# Nanobody contacts on a cytidine deaminase from Halobacteriales

Target, cytidine deaminase (Halobacteriales): MDVQPPPSDAELLTDPGQRLVEHAREATETAFDPEHFDGAHMVGAAVRTTDGDVFTGVSQPAGVGRASVCAEPSALSAARIAGADGFAASAAVRHPLPDEDREFEVVSACGVCRELLCDYDESCAVIFPTTDGPRKAPVESLLPTRHW

Starting design, a nanobody numbered sequentially from its first residue: DVQLVESGGGLVNPGGSLRLSCAASGRTLSTFTVGWFRQAPGKEREFVVAIDILGNTLDAVSLEGRFTISRDNAKNTVYLQINSLRPEDTAVYYCASFEVSGGYLSPRPEKYDYWGQGTLVTVSS

Predicted complex (target, then binder):
């Protein structure tokens, strides 16, 4: 499912990055409801600020699909309410569906979430999957030709 | 306002274990992030571990996972389990909290509004 090679500045995770993935997974587990929309795709996100605070958020699956909301915006909103002015890293983890025999999965931020994160801190490291395991890169590296 | 009282400190041998308690009164801890900090003689206060209202935890990486926090909202109490105790763990341990509306973990002592009096842990050398 890799649609492009990773950016040339992608790096392996260090311990803080691995911990952030775990925070996202814990948020995903907290919010997962197998009875709600047959366990509709639940994604949890975690954002670490430059001051070291960690905020979590979860996706909002909805009966009308375009009303669904990604996880990263809620974590970002909570951080902004708390007065954060810089964002060091973001991670997202998907809960397996009830009928999947799969592990929790690190997922890439969607294009909307990449735009949002970049608007607030273009150097925020976004964690994403690769064939050799999760890596990170500044969010601007995941928005090629962005000049708006 | 919430009041926090730590207990469980004492003298322990190296390699031993200790469980500290932080009992709250005045308000339930169910809407609070709770953290443990410690201060060794002559040193600055150091973050140990925190737990948010979702049960997610943040710990200081340098402590190598020897410190585990848990929460019992029914008893309005938070616990710190300390394993494989070392002489450098000798410190006064403080419980602290701040109110949140969602998942919010902080290692920064200035975020914590309410503090206990501390309980002394001494690990013999």
């Amino acid at each position: 499912m890799d649609v492009q090679p990773p950016p040339s500045d992608a790096e392996l995770l260090t311990d803080p990055g691995q911990r952030l993935v775990e925070h996202a997974r814990e948020a995903t587990e907290t919010a997962f409801d197998p009875e709600h929309f047959d366990g509709a795709h639940m994604v949890g996100a975690a954002v670490r600020t430059t001051d070291g605070d960690v905020f979590t958020g979860v996706s909002q699956p909805a009966g009308v699909g375009r009303a669904s909301v990604c996880a990263e915006p809620s974590a970002l909103s909570a951080a902004r309410i708390a007065g954060a002015d810089g964002f060091a890293a973001s991670a997202a983890v998907r809960h397996p569906l009830p009928d999947e025999d799969r592990e929790f999965e690190v997922v890439s931020a969607c294009g909307v979430c990449r735009e949002l994160l970049c608007d607030y801190d273009e150097s925020c490291a976004v964690i994403f999957p690769t064939t050799d395991g999760p890596r990170k890169a500044p969010v601007e590296s995941l928005l090629p030709t962005r000049h708006w | 306002d919430v009041q926090l009282v730590e207990s469980g400190g004492g003298l322990v041998n190296p390699g031993g274990s200790l469980r500290l308690s932080c009992a709250a009164s005045g308000r339930t801890l169910s809407t609070f992030t709770v953290g443990w900090f410690r201060q060794a003689p002559g040193k600055e206060r150091e973050f140990v571990v925190a737990i948010d209202i979702l049960g997610n935890t943040l710990d200081a990486v340098s402590l190598e996972g020897r410190f585990t926090i848990s929460r019992d909202n029914a008893k309005n109490t938070v616990y710190l389990q300390i394993n494989s105790l070392r002489p450098e763990d000798t410190a006064v341990y403080y419980c602290a909290s701040f109110e949140v509306s969602g998942g919010y973990l902080s290692p920064r002592p200035e975020k914590y509004d309410y503090w206990g009096q501390g309980t002394l842990v001494t690990v013999s050398s």

The structures here, and the verdicts on which design binds better, are computed predictions; no affinity has been measured.

## CDR2 residue 57 and CDR3 residue 104

What binding outcome is expected for T57→A + Y104→W relative to the starting design?

Likely improved, by a plain margin, so this double variant becomes the current lead. Binder residue 57 sits in CDR2 and hydrogen-bonds to the target's H23 through its backbone, which is why that bond can survive the loss of the threonine side chain. Residue 104, in CDR3, lies against the target's D53, F55 and A82 and hydrogen-bonds to D53, as tyrosine and as tryptophan alike. The listed contacts are therefore unchanged and don't explain the gain. Tryptophan's larger aromatic surface may help, but the two replacements are not separated here.

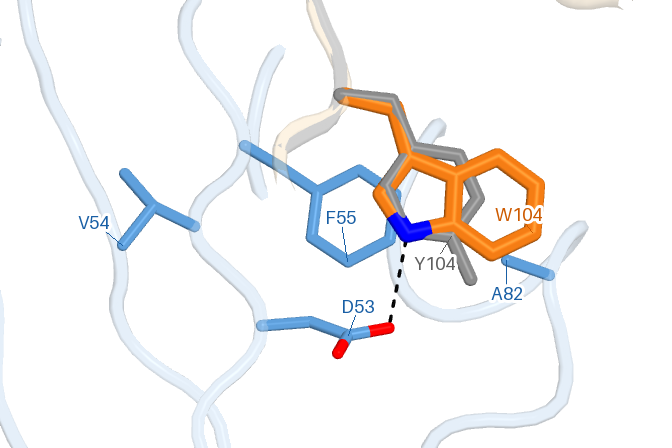
Close-up of Y104→W, with the old side chain in gray, the new one in orange and target residues D53, V54, F55 and A82 in blue. In every panel, a dashed line is a polar contact in that particular model; some don't hold up in repeat predictions, and the text doesn't count them.

Does W104→N weaken predicted binding?

Yes, by a large margin, and the current lead stays as it is. The tryptophan covers D53, F55 and A82 on the target while hydrogen-bonding to D53. With asparagine, the model finds no placement it can trust, so no new contacts can be read. Asparagine is polar like the D53 it would face, but it is small and has no aromatic ring. The likely reason for the drop is the loss of that broad surface over F55 and A82.

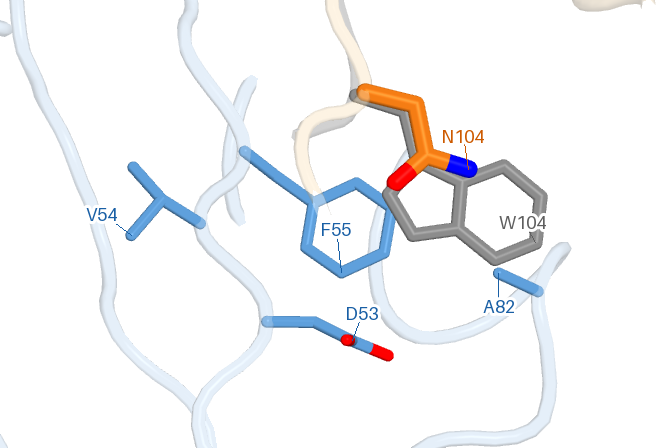
Close-up of W104→N, drawn with target residues D53, V54, F55 and A82.

## Facing R19 and G52

Is it correct to say that the D59→R variant is predicted to outperform the current lead?

Incorrect; it is expected to underperform, by a plain margin, and is not carried forward. Residue 59 is in CDR2, where the binder's aspartate forms a salt bridge with the target's R19. Arginine reverses the charge, leaving two positive side chains close together. An attraction has become a repulsion, which probably accounts for the poorer prediction.

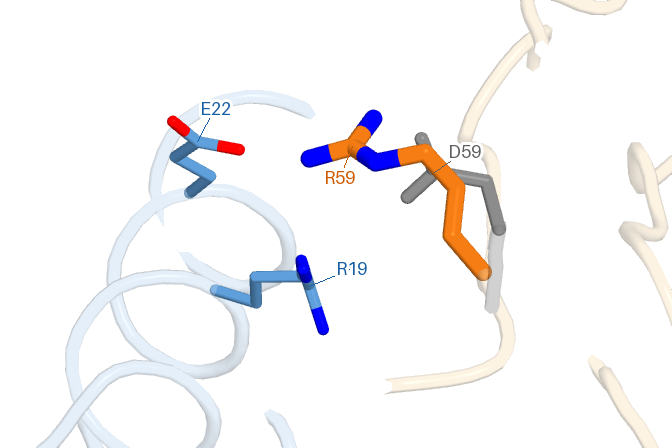
Close-up of D59→R, drawn with target residues R19 and E22.

What binding outcome is expected for P107→K relative to the current lead?

Likely much impaired, so the lead keeps its proline. P107 belongs to CDR3 and rests against the target's G52. Once it is lysine, the interface is no longer modelled with confidence. Charge alone would not forecast this, because the target's acidic D51 and D53 are nearby and lysine is positive. A long, flexible, charged chain may simply be a poor substitute for a compact nonpolar one beside G52, though the contacts cannot confirm it.

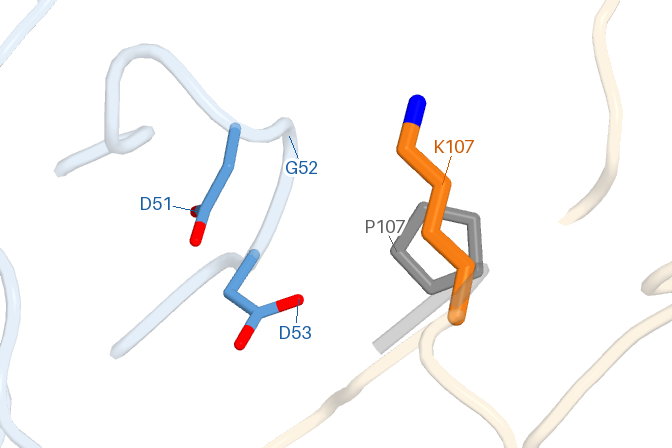
Close-up of P107→K, drawn with target residues D51, G52 and D53.

## Facing E26, and the acidic pair D51 and D53

Does N56→G weaken predicted binding?

No, it is expected to strengthen it, by a plain margin, and G56 joins the current lead. In CDR2, N56 lies against the target's E26. Glycine has no side chain to put there, and only slight contact with H23 and E26 remains. The contacts shrink while the prediction improves, so they do not explain the gain. At most, they suggest that the asparagine side chain was contributing little that this site needs.

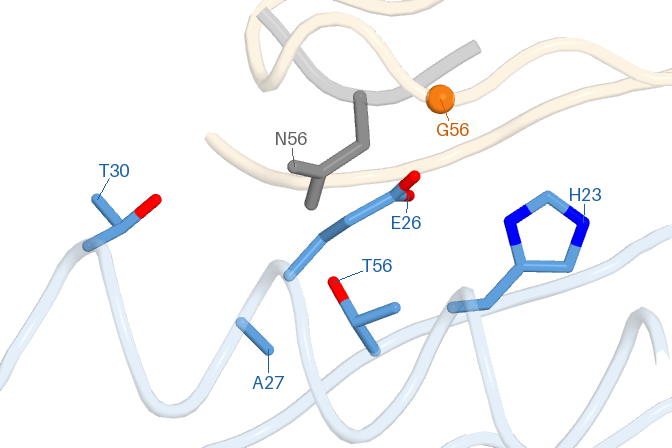
Close-up of N56→G, drawn with target residues H23, E26, A27, T30 and T56.

Is it correct to say that the R108→F + K111→T variant is predicted to outperform the current lead?

Incorrect; it is expected to fall far short, and the lead is unchanged. Both residues are in CDR3. R108 makes salt bridges with the target's D51 and D53 and lies along D51, whereas K111 has only a marginal contact with A82. Neither new side chain is placed reliably. The pair of replacements removes two positive charges from beside an acidic patch, a plausible cause of the loss, but this trial cannot divide the blame between them.

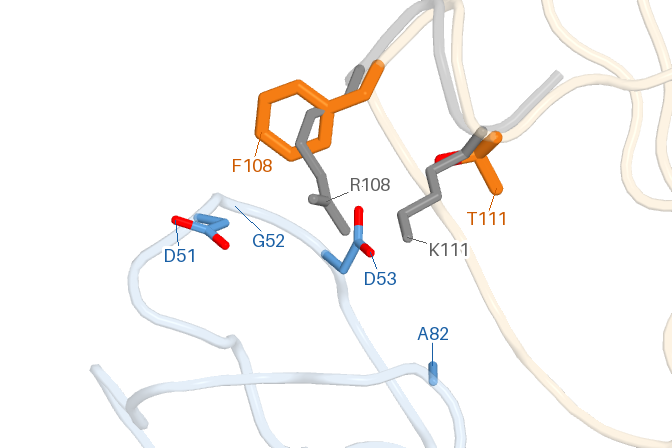
Close-up of R108→F and K111→T, drawn with target residues D51, G52, D53 and A82.

What binding outcome is expected for D59→T + P107→G + R108→L relative to the current lead?

Likely much impaired; none of the three is kept. T59 has no lasting contact with the target, where D59 had its salt bridge to R19. G107 gives up G52 for a faint touch on D53, and L108 still lies against D51 but cannot form salt bridges. Elsewhere, the binder's E64 pairs with R19 and its K111 with D53. These new salt bridges evidently do not make up for the combined losses, among which the two lost charges are likely to matter.

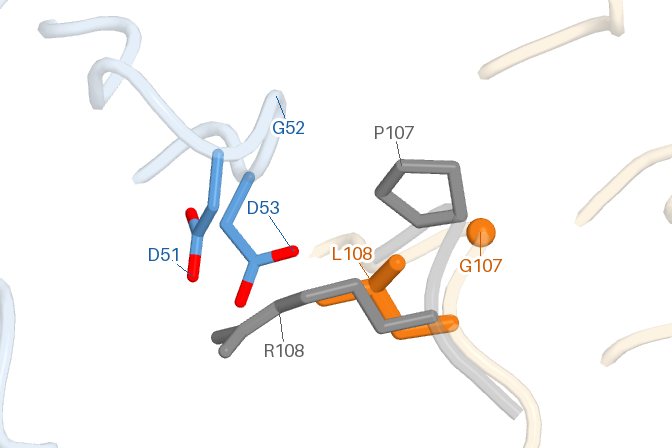
Close-up of R108→L and P107→G, drawn with target residues D51, G52 and D53.

## CDR2 residue 54 and CDR3 residues 104 to 108

Does L54→F + A57→T + W104→Y weaken predicted binding?

Yes, strongly, so the lead stands. In CDR2, L54 nestles against the target's A27 and T30; phenylalanine keeps only T30. T57 regains a backbone hydrogen bond to H23, where A57 had just a light contact, and Y104 repeats every listed contact of W104. The one visible loss is at A27, which may be part of the reason. Still, three replacements arrive together, two of them restoring starting residues, and their effects cannot be told apart.

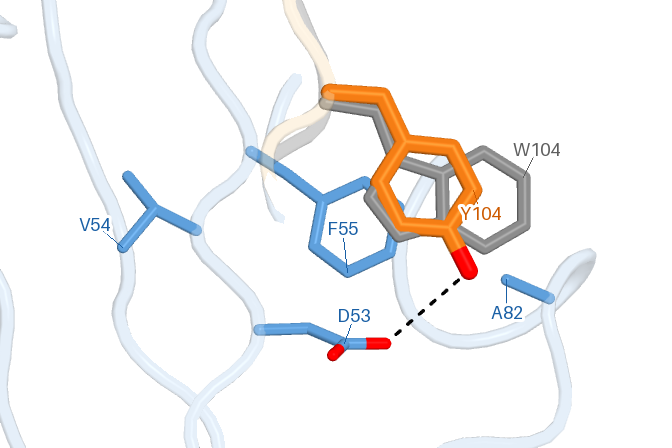
Close-up of W104→Y, drawn with target residues D53, V54, F55 and A82.

Is it correct to say that the L105→F variant is predicted to outperform the current lead?

Incorrect; it is expected to do worse, by a plain margin, and L105 remains. This CDR3 residue pairs with the target's V54, backbone to backbone. Phenylalanine keeps that pairing and adds side-chain contact with H23 and V54, so the contact list looks richer, not poorer. It does not explain the result. One possibility is that the larger aromatic ring costs more to fit here than its contacts repay.

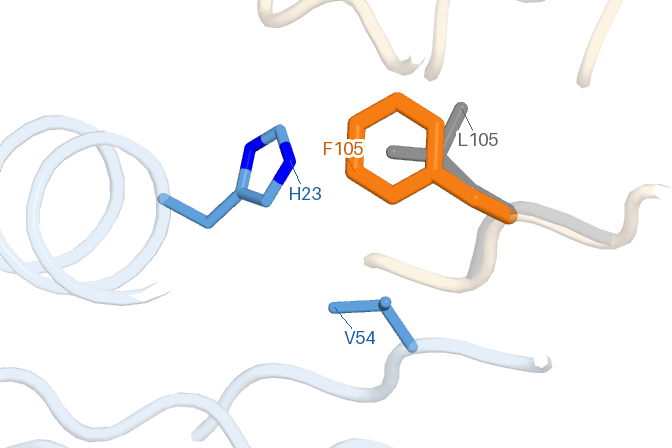
Close-up of L105→F, drawn with target residues H23 and V54.

What binding outcome is expected for D59→R + S106→G relative to the current lead?

Likely much impaired, and the lead is retained. D59 has its salt bridge with R19, and S106, in CDR3, hydrogen-bonds to D53. The model commits to no dependable pose for either new residue. Arginine at 59 was already predicted to be worse alone, plausibly through repulsion from R19. Glycine also has no side chain to offer D53, which may deepen the loss, but S106→G is never tried by itself.

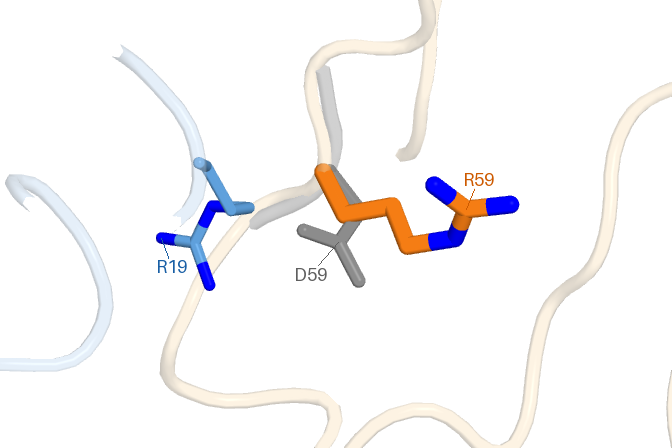
Close-up of D59→R, with the variant laid onto the earlier design's pose and target residue R19 drawn.

Does W104→M weaken predicted binding?

Yes, by a large margin; tryptophan stays in the lead. Methionine still reaches D53 and F55, but the hydrogen bond to D53 and the contact with A82 both disappear. L105 picks up a contact with H23, which does not rescue the prediction. Methionine is nonpolar and has no aromatic ring, so it probably supplies only part of what tryptophan does: some greasy cover, without the polar link to D53.

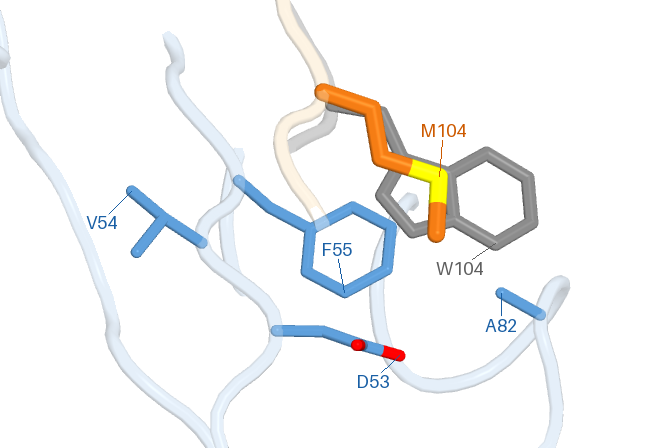
Close-up of W104→M, drawn with target residues D53, V54, F55 and A82.

Is it correct to say that the P107→H variant is predicted to outperform the current lead?

Incorrect; it is expected to perform far worse, and P107 is kept. On paper histidine does more than proline: its side chain hydrogen-bonds to the backbone of D51, and it touches both D51 and G52, where proline touches G52 alone. The added contacts thus point the wrong way, and they leave the result unexplained. As with lysine at this position, a larger polar side chain seems a poor trade for proline.

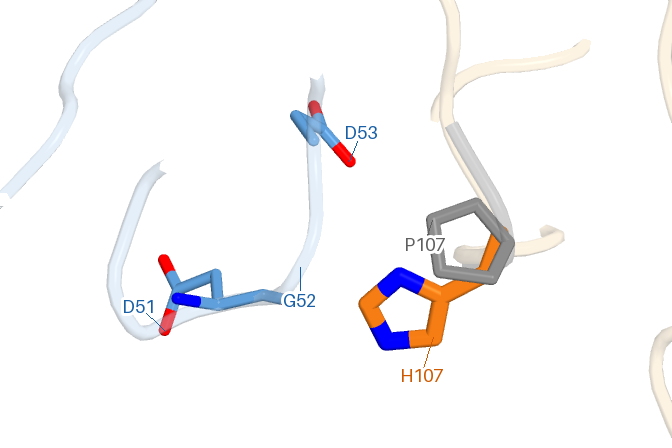
Close-up of P107→H, drawn with target residues D51, G52 and D53.

What binding outcome is expected for L105→K + R108→G relative to the current lead?

Likely much impaired, so neither replacement is adopted. L105 holds the backbone pairing with V54, while R108 bridges to D51 and D53. In the variant, neither residue has a position the model can vouch for. Glycine removes the positive charge that faced two acids, a likely contributor. Lysine also puts a charge where leucine was nonpolar, and the trial does not show which change matters more.

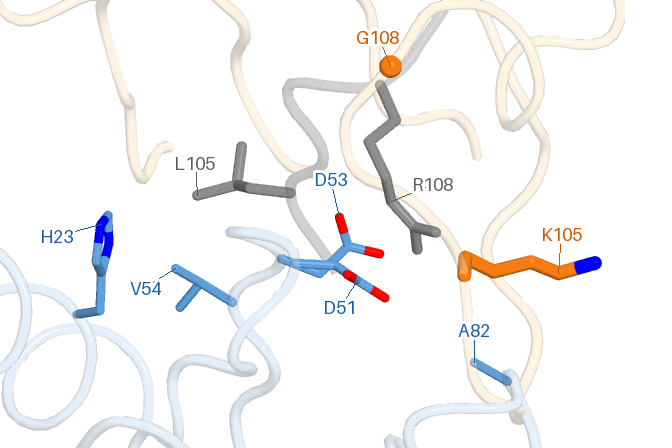
Close-up of L105→K and R108→G, with the variant laid onto the earlier design's pose and target residues H23, D51, D53, V54 and A82 drawn.

Does L105→Y weaken predicted binding?

Yes, markedly, and the lead does not change. Tyrosine preserves the backbone pairing with V54 and leans on H23 and V54, much as phenylalanine does. Two CDR2-side contacts also appear, L58 with H23 and V61 with D15. More contact again accompanies a poorer prediction, so the list does not account for it. The shared feature of the two failures is a bulky aromatic ring, which may be too large for this spot.

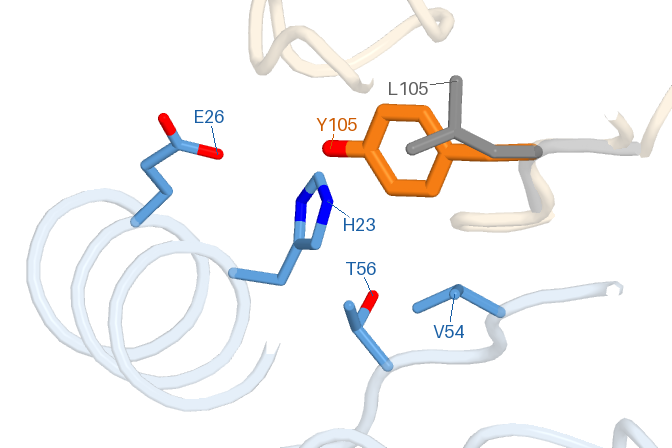
Close-up of L105→Y, drawn with target residues H23, E26, V54 and T56.

Is it correct to say that the R108→L variant is predicted to outperform the current lead?

Incorrect; it is expected to underperform, by a plain margin, and R108 stays. Here the position is tested alone. Leucine still lies against D51, but both salt bridges, to D51 and D53, are gone. K111 forms one with D53 instead, which appears to be incomplete compensation. The likely reason is charge: an uncharged side chain cannot answer two neighboring acids.

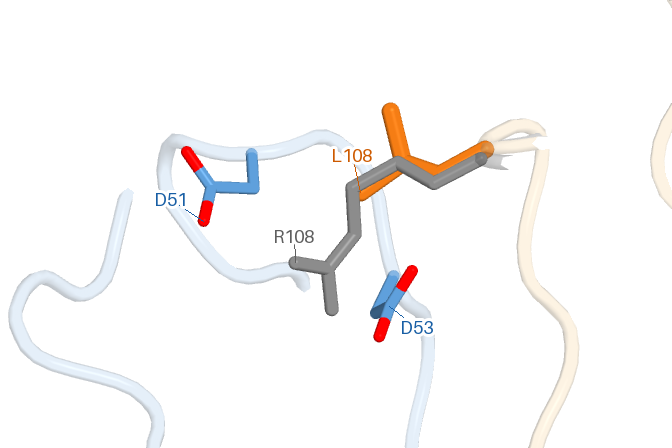
Close-up of R108→L, drawn with target residues D51 and D53.

## CDR1 residue 32 with CDR2 residue 59 and CDR3 residue 105

What binding outcome is expected for F32→H + D59→P + L105→V relative to the current lead?

Likely improved, by a plain margin, and the triple variant becomes the lead. Residue 32, in CDR1, has no lasting target contact before or after. P59 gives up the salt bridge but rests against R19. V105 keeps the backbone pairing with V54 and adds side-chain contact with it. G56 now makes a backbone hydrogen bond to E26, although the binder's D52 sits near that same acid, an unfavorable pairing. Valine's compact, nonpolar shape may suit V54, but no single replacement can claim the gain.

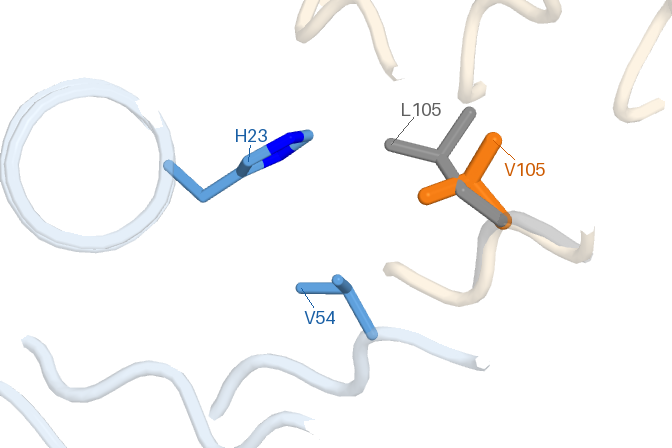
Close-up of L105→V, drawn with target residues H23 and V54.

This last lead is the best design overall, predicted to be far better than the starting one, with a confidently modelled interface: DVQLVESGGGLVNPGGSLRLSCAASGRTLSTHTVGWFRQAPGKEREFVVAIDILGGALPAVSLEGRFTISRDNAKNTVYLQINSLRPEDTAVYYCASFEVSGGWVSPRPEKYDYWGQGTLVTVSS

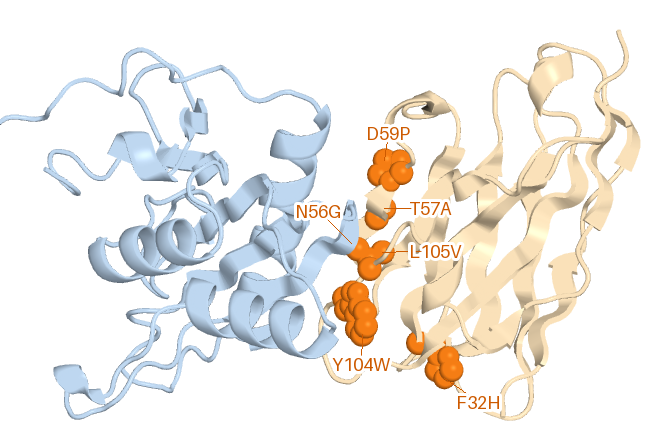
The whole final complex, with the target in pale blue, the binder in pale orange and the side chains that differ from the start shown as orange spheres.

## What this target wants from a binder

The predictions favor a CDR3 that runs along the target's D51 to T56 strand region. At 104 they favor a large aromatic residue that can also hydrogen-bond to D53; tryptophan is the best supported, while asparagine and methionine fare badly. At 105 they favor a modest aliphatic side chain beside V54. Leucine serves and valine appears in the best design, whereas phenylalanine and tyrosine lose ground despite extra contacts. At 107, proline beats lysine and histidine, for reasons the contacts leave open. At 108, a positive charge facing D51 and D53 is favored, and leucine alone is not enough. Serine at 106 keeps a hydrogen bond to D53, but its worth is untested in isolation.

In CDR2, the predictions favor leucine at 54, against A27 and T30, though phenylalanine was tried only in company. Glycine at 56 is favored over asparagine. Residue 57 reaches H23 through its backbone, so alanine is tolerated. Near R19, a positive charge at 59 is best avoided; aspartate works, and so does proline within the final combination, where E64 forms a salt bridge with R19.

The broader lesson is that contact counts can mislead: several variants touch more of the target and are still predicted to bind less well. Matching charge, size and shape at each position is the safer guide, and only an experiment can say whether any of these designs truly binds.